The target is a rhodanese domain-containing protein from Streptosporangiales.

Target sequence: MTPGQARAVAEEFFNGVRPLTQALEVVVYGFKDGYVAWGREPGPEDPFTPPDIAGSGCIVIDGATGAIAIRPLLSPETVAAQWPG

Starting nanobody, numbered sequentially along its chain: QVQLQESGGGLVQPGGSLRLSCAASGSISHIFATGWYRQAPGKQREQVATIFSVGVTVYADSVKGRFTISRDNAKNTVYLQMNSLKPEDTAVYYCNALDLKGPFDYNESWGQGTQVTVSS

In silico complex, binder last:
């Protein structure tokens, strides 16, 4: 799975059923076995700090299978280091 | 709630072909992903192929180049074309779908499975 494919999948996961006025900014982080993705509120906020959204998380997209797993919203490096656990 | 029905399984000789169908019905919001999985006796269930609503496809290495996943949106049906079948492809094939209602708000549905047997 390419980074462009992973972005398209993540965009659909976070924004596919949301109103355009509520669209999230999707951030994608690539690692050896796949991709970590999360959504954040658009704006001038620090793009390197994941927002704290109650009841939210991030997803991991397995690069080999395309499987989607929900994970706690942590730094993408931490999520990737714990994968697949 | 999404309901899935597989069809198209059967007995085929090595080198043969089959086409599996996965028809979705019921209360559908937005089918984000549909996949085929298989389980042989004594083995764990394994992913075979996945198609995302955005058209991205992913295949297990063991089937790459032999199997093709496709979608007919008008019929809410996903197909698995299986060519060059081998005895190790013998399994019950299950289809699975993620019906997305919002971020992190989805339902996973499984079909009941269809038997594929590849035997001399």
């Amino acid at each position: 799975m390419t980074p462009g494919q992973a972005r398209a999948v993540a965009e659909e996961f976070f924004n596919g059923v949301r109103p355009l006025t509520q669209a999230l900014e999707v951030v994608v982080y690539g690692f050896k076995d796949g991709y970590v993705a999360w959504g954040r509120e658009p704006g001038p906020e620090d793009p390197f700090t994941p927002p704290d959204i109650a009841g939210s998380g991030c997803i991991v997209i397995d690069g080999a299978t395309g499987a989607i797993a929900i994970r706690p919203l942590l730094s993408p490096e931490t999520v990737a280091a714990q994968w697949p656990g | 709630q999404v309901q899935l029905q597989e069809s198209g399984g059967g007995l085929v000789q090595p080198g043969g072909s089959l086409r599996l169908s996965c028809a979705a019905s019921g209360s559908i919001s937005h089918i984000f992903a549909t996949g085929w999985y298989r389980q042989a006796p004594g083995k764990q269930r394994e992913q075979v192929a996945t198609i995302f609503s955005v058209g991205v496809t992913v295949y297990a290495d063991s089937v790459k180049g032999r199997f093709t996943i496709s979608r007919d949106n008008a019929k809410n049906t996903v197909y698995l074309q299986m060519n060059s079948l081998k005895p190790e492809d013998t399994a019950v094939y299950y289809c699975n779908a993620l019906d997305l209602k919002g971020p992190f708000d989805y339902n996973e549905s499984w079909g009941q499975g269809t038997q594929v047997t590849v035997s001399s």

Every complex described here is a computed model, and every binding outcome is a prediction drawn from those models, with nothing measured.

The first step makes the substitution F32M in the binder's CDR1, where the phenylalanine rests against target residues V9, E12, F13 and I68. The design ranks higher and becomes the parent, the design on which further substitutions are made and against which they are judged. Methionine keeps the contacts with E12, F13 and I68 but gives up V9. Nearby, binder H30 settles against E12, and binder F52 leaves I68. A flexible, unbranched chain may fit this spot more easily than a rigid ring.

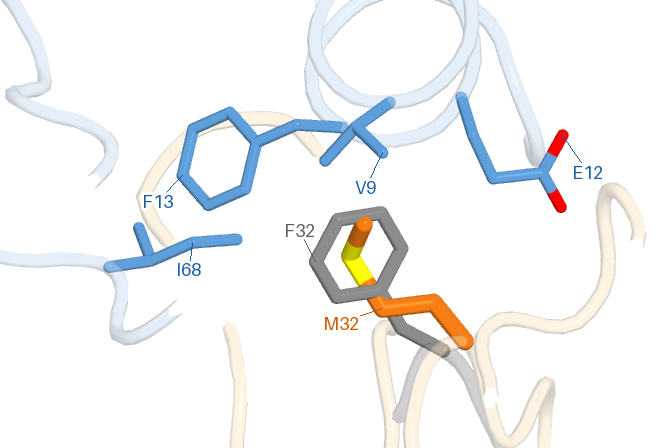
F32M beside target V9, E12, F13 and I68, with the old side chain in gray, the new one in orange and the target's residues in blue. Dashes in these pictures mark polar contacts in a single prediction; the discussion ignores those that don't recur across predictions.

Next comes P103F in CDR3, replacing a proline that touches target F14 and R18. Predicted affinity is higher, and the substitution joins M32 in the parent. The phenylalanine stays on F14 and trades R18 for target L24, A54 and G55. Its ring probably covers nonpolar surface that the compact proline cannot reach.

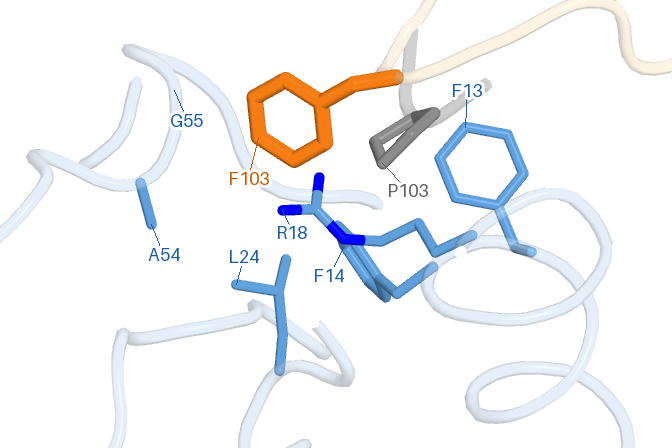
P103F with target F14, R18, L24, A54 and G55.

In CDR2, V56L lengthens a side chain that lies against Q5 and V9 on a target helix. This design ranks lower, so valine stays. Leucine touches only Q5, and binder V54 loses its contact with target A8. Since both side chains are hydrophobic, shape is the likely problem.

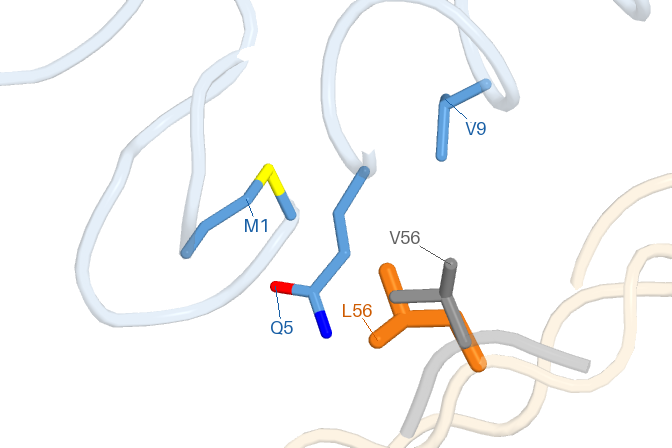
V56L with target M1, Q5 and V9.

H30Y changes a CDR1 histidine that hydrogen-bonds to target E12 and leans on E12 and V17. Predicted affinity is essentially unchanged, and the parent is kept. Tyrosine reproduces those interactions and also reaches target G16. Either polar ring seems able to do the job, with no evident gain from the added contact.

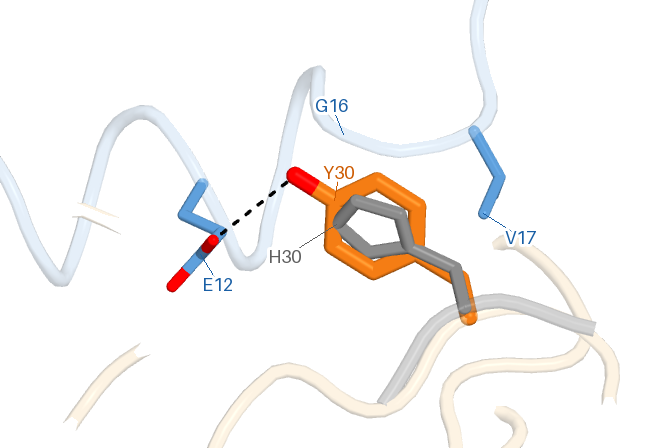
H30Y with target E12, G16 and V17.

Binder S53, in CDR2, also hydrogen-bonds to target E12, and this step tests S53R. The design ranks about level with the parent and is set aside. Arginine forms a salt bridge with E12, while binder H30 gains target G16 and binder V54 gains target V9. The cost of stripping water from the charges and fixing a long side chain in place may cancel the benefit of pairing them.

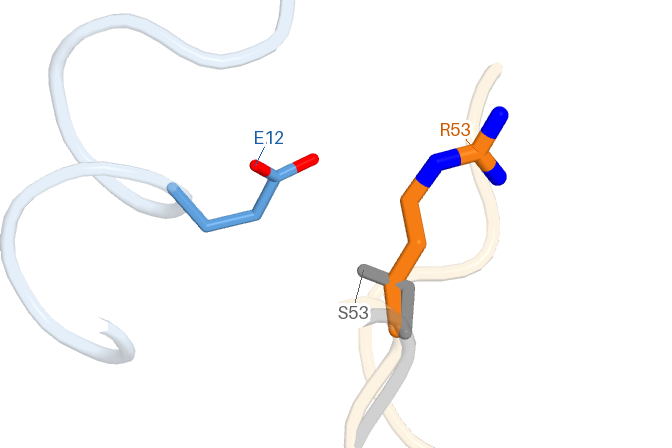
S53R with target E12.

F52I replaces a CDR2 ring that sits against target V9 and G66. Predicted affinity is far lower, and the parent retains phenylalanine. Isoleucine holds V9 but loses G66, and binder V56 comes away from V9. New contacts elsewhere do not compensate: binder T50 hydrogen-bonds to the backbone of target T65, and binder V58 and L98 meet target G66 and I68, respectively. Glycine leaves its backbone exposed, and a broad, flat ring probably lies across it better than a branched chain can.

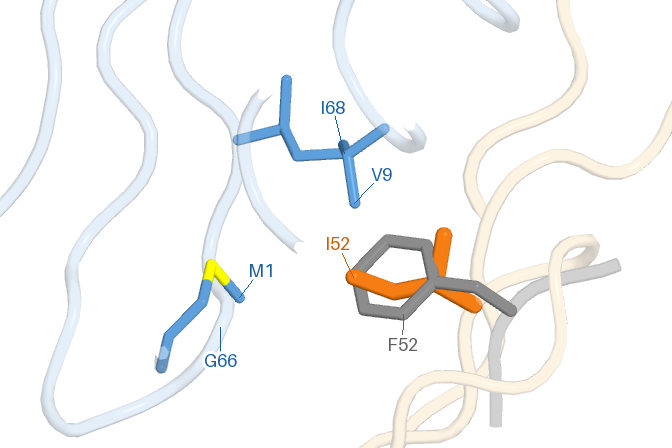
F52I with target M1, V9, G66 and I68.

Back in CDR1, M32I alters the methionine that contacts target E12, F13 and I68. The result is inferior by the score and is dropped. Isoleucine misses I68, and binder S53 loses its hydrogen bond to E12, although binder F52 picks up target M1 and I68 and binder V54 picks up V9. With both a ring and a branched chain ranking below methionine, this position appears to favor reach combined with flexibility.

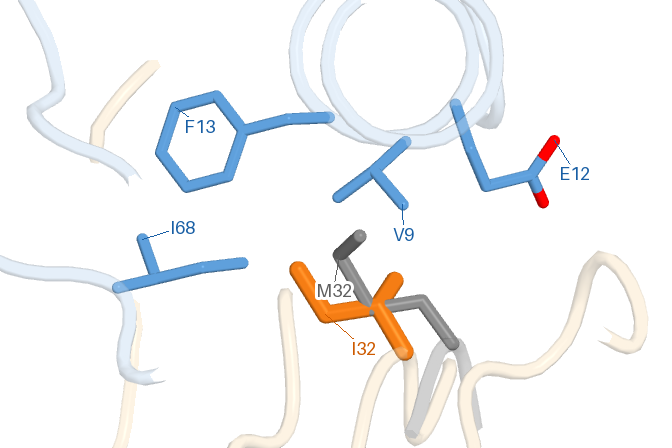
M32I with target V9, E12, F13 and I68.

The next step combines V56T and F104H. The valine touches target Q5 and V9, while the CDR3 phenylalanine nestles among target F13, F14, G57, C58 and I70. Together the substitutions are expected to hurt greatly, and neither is kept. Threonine loses V9, and histidine exchanges all of the phenylalanine's partners for target S56. Binder F52 gains target M1. Withdrawal from the hydrophobic pocket is a plausible cause, but the effects of the two substitutions cannot be separated.

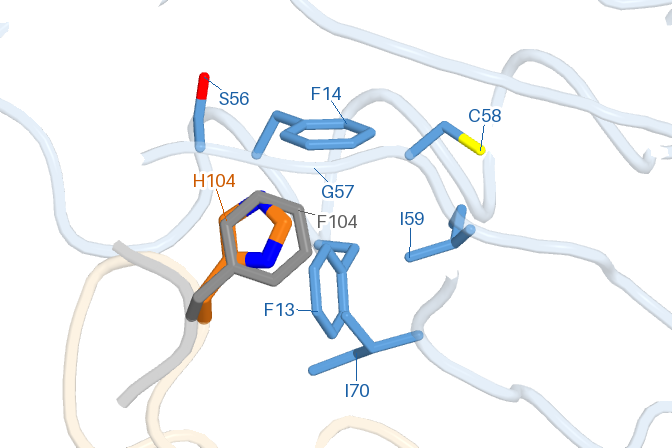
F104H with target F13, F14, S56, G57, C58 and I70.

F103Y adds a hydroxyl to the binder ring that meets target F14, L24, A54 and G55. The score hardly distinguishes the two designs, so F103 remains. Tyrosine keeps F14 and L24 while letting go of A54 and G55. This suggests that the large hydrophobic partners matter most, and that either aromatic ring can cover them.

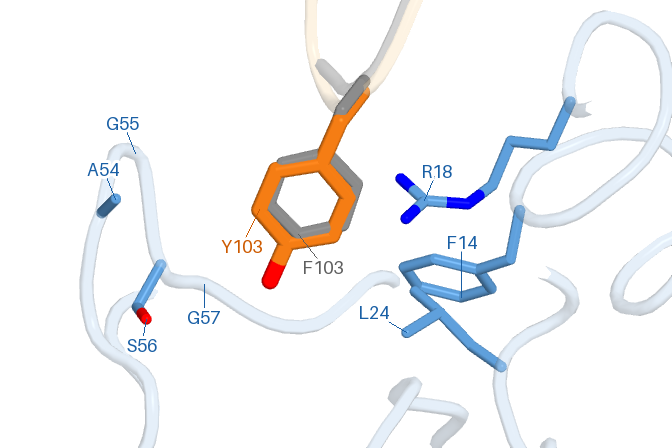
F103Y with target F14, L24, A54 and G55.

V56N puts an amide in place of the binder valine beside target Q5 and V9. The design ranks far lower and is discarded. Asparagine still touches Q5 and hydrogen-bonds to its backbone, but it loses V9, as leucine and threonine do. A new hydrogen bond is apparently a poor exchange for a snug nonpolar fit, perhaps because the amide already bonds well to water.

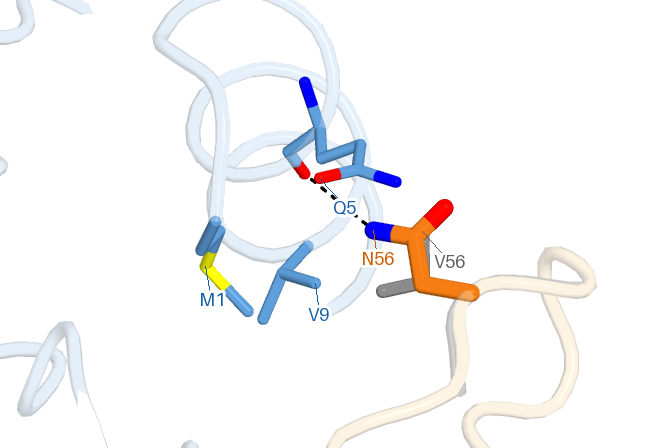
V56N with target M1, Q5 and V9.

Further along CDR2, V58P replaces a valine resting on target T65. Predicted affinity is lower, and the parent stands. Proline also rests on T65, and binder V54 gains target V9, so the contacts do not explain the decline. Proline's restricted backbone and missing amide hydrogen may strain this stretch of the nanobody.

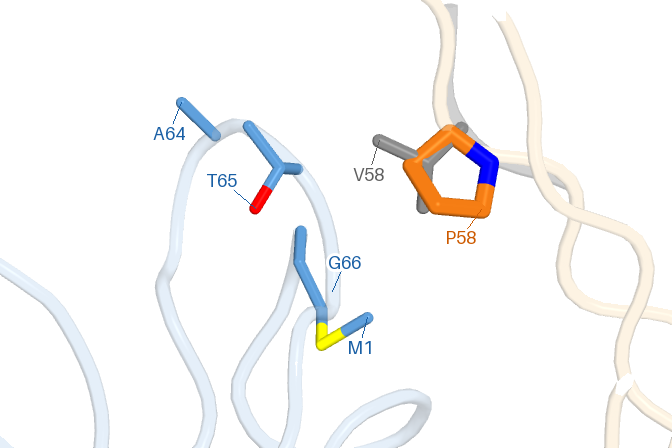
V58P with target A64, T65 and G66.

V54N changes the CDR2 valine that lies against A8 and E12 on the target helix. The substitution is expected to hurt and is not carried forward. Asparagine stays on A8 and hydrogen-bonds to its backbone, but no longer touches E12. As at binder position 56, this helix face seems to prefer a small hydrophobic neighbor to an amide.

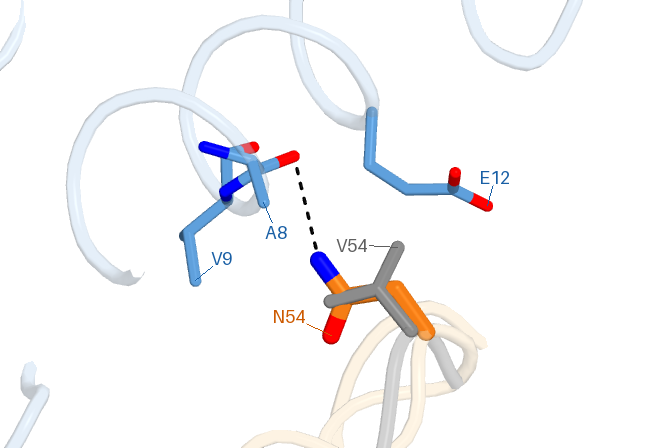
V54N with target A8, V9 and E12.

S53R now returns, paired with Y106V in CDR3. In the parent, the serine hydrogen-bonds to target E12 and the tyrosine contacts target F13 and I70. The pair is superior by the score, and both substitutions enter the parent. Arginine again forms its salt bridge with E12, while valine touches only F13. Binder H30, F52 and V54 gain target G16, M1 and V9, respectively. Because S53R alone makes little difference on the same parent, the gain seems to require Y106V, either by itself or in cooperation with arginine. A smaller hydrophobic residue may let the binder seat more comfortably.

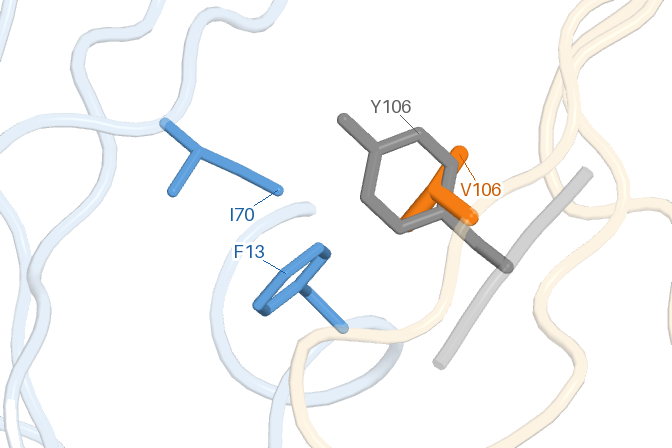
Y106V with target F13 and I70.

L100Q replaces a CDR3 leucine in contact with target F13 and V17. Predicted affinity stays about the same, and leucine is retained. Glutamine keeps both partners and adds a hydrogen bond to the backbone of F13. Elsewhere, binder F52 takes over target I68 from M32, binder F103 reaches target R18, and binder H30 sits less closely against target E12. The position seems to tolerate a polar tip as long as the chain covers the same surface.

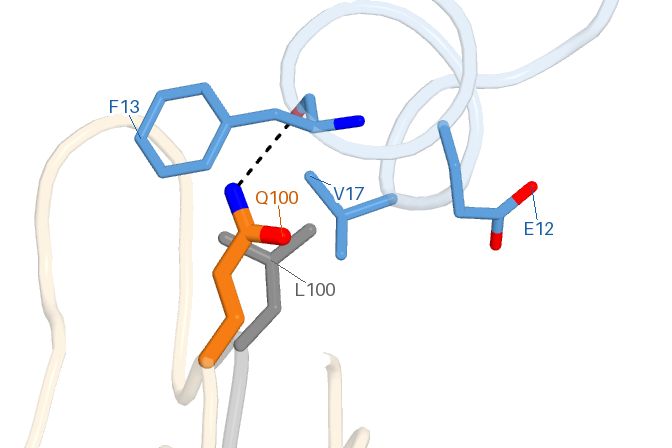
L100Q with target E12, F13 and V17.

Another step joins H30Y with F104D. The histidine hydrogen-bonds to target E12 and touches E12, G16 and V17, and the phenylalanine occupies the pocket of target F13, F14, G57, C58 and I70. The design ranks lower, leaving the parent in place. Tyrosine preserves the histidine's interactions, whereas aspartate makes only a hydrogen bond to target S56. Binder F103 spreads onto target V17, R18 and P19, but binder R53 loses its salt bridge, and F52 and V54 release target M1 and V9. Since H30Y alone is neutral on an earlier parent, placing a charge at a hydrophobic pocket is the likelier cause, though F104D is not tested alone.

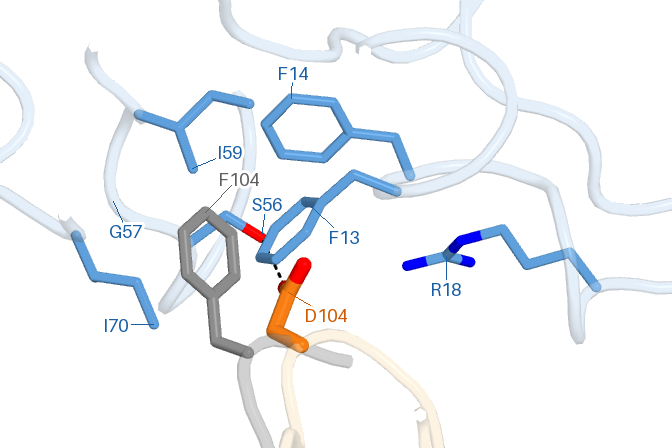
F104D with target F13, F14, S56, G57 and I70.

V106S exchanges the binder valine on target F13 for a serine. The design is far inferior by the score, and valine stays. Serine loses F13 and only grazes target I70. Tyrosine and valine both reach F13, so nonpolar contact with that ring is probably what this position must supply, and serine is too small and polar to provide it.

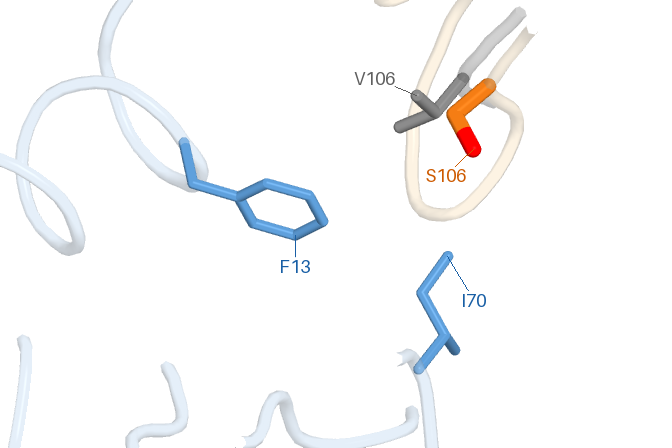
V106S with target F13 and I70.

R53G removes the binder side chain that forms the salt bridge with target E12. The design ranks about the same, and the parent keeps arginine. Glycine hydrogen-bonds to E12 through its backbone, as does the neighboring binder V54. E12 thus seems similarly well served by a serine hydroxyl, an arginine or the loop's own backbone.

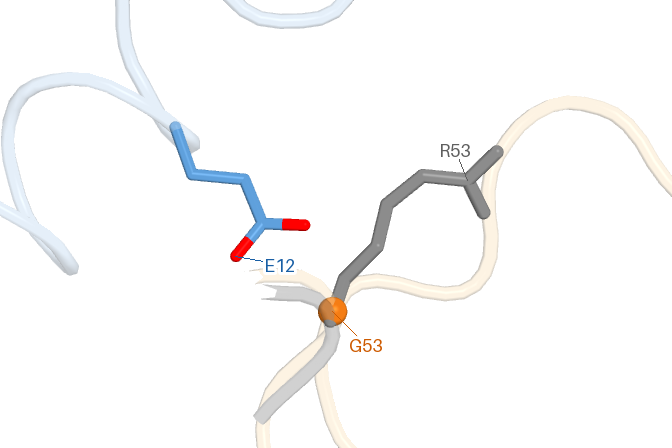
R53G with target E12.

The best design overall carries F32M, S53R, P103F and Y106V. It ranks far higher than the starting nanobody, and its interface is modeled with confidence.

Final sequence: QVQLQESGGGLVQPGGSLRLSCAASGSISHIMATGWYRQAPGKQREQVATIFRVGVTVYADSVKGRFTISRDNAKNTVYLQMNSLKPEDTAVYYCNALDLKGFFDVNESWGQGTQVTVSS

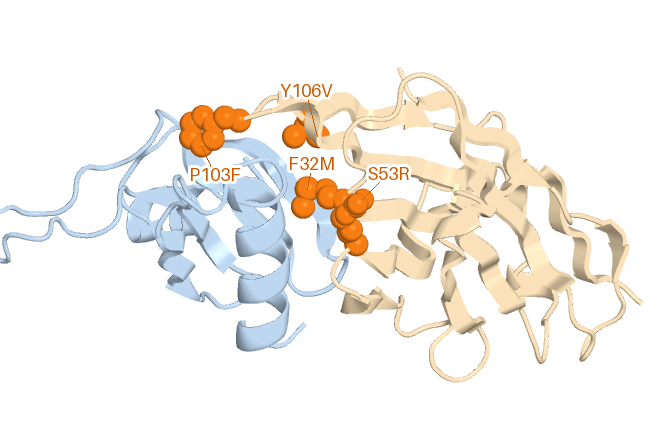
The whole final complex, with the target in pale blue, the binder in pale orange and the side chains that differ from the start as orange spheres.

Against this target, the predictions favor a largely hydrophobic interface with closely matched shapes. In the binder's CDR3, they favor phenylalanine at 104 for the pocket around target F13, F14 and I70, an aromatic ring at 103 for target F14 and L24, and a compact valine at 106 against target F13. In CDR2, they favor the flat ring of F52 across target V9 and G66, with valines at 54 and 56 along the target helix and at 58 on target T65. In CDR1, flexible methionine is preferred at 32.

Polar groups are accepted at binder positions 30 and 53, where several kinds of hydrogen-bond donor can satisfy target E12, and at 100, where glutamine matches leucine. The predictions argue against isoleucine at 32 or 52, leucine at 56, proline at 58, and polar replacements at 54, 56, 106 and probably 104, even where they bring a new hydrogen bond.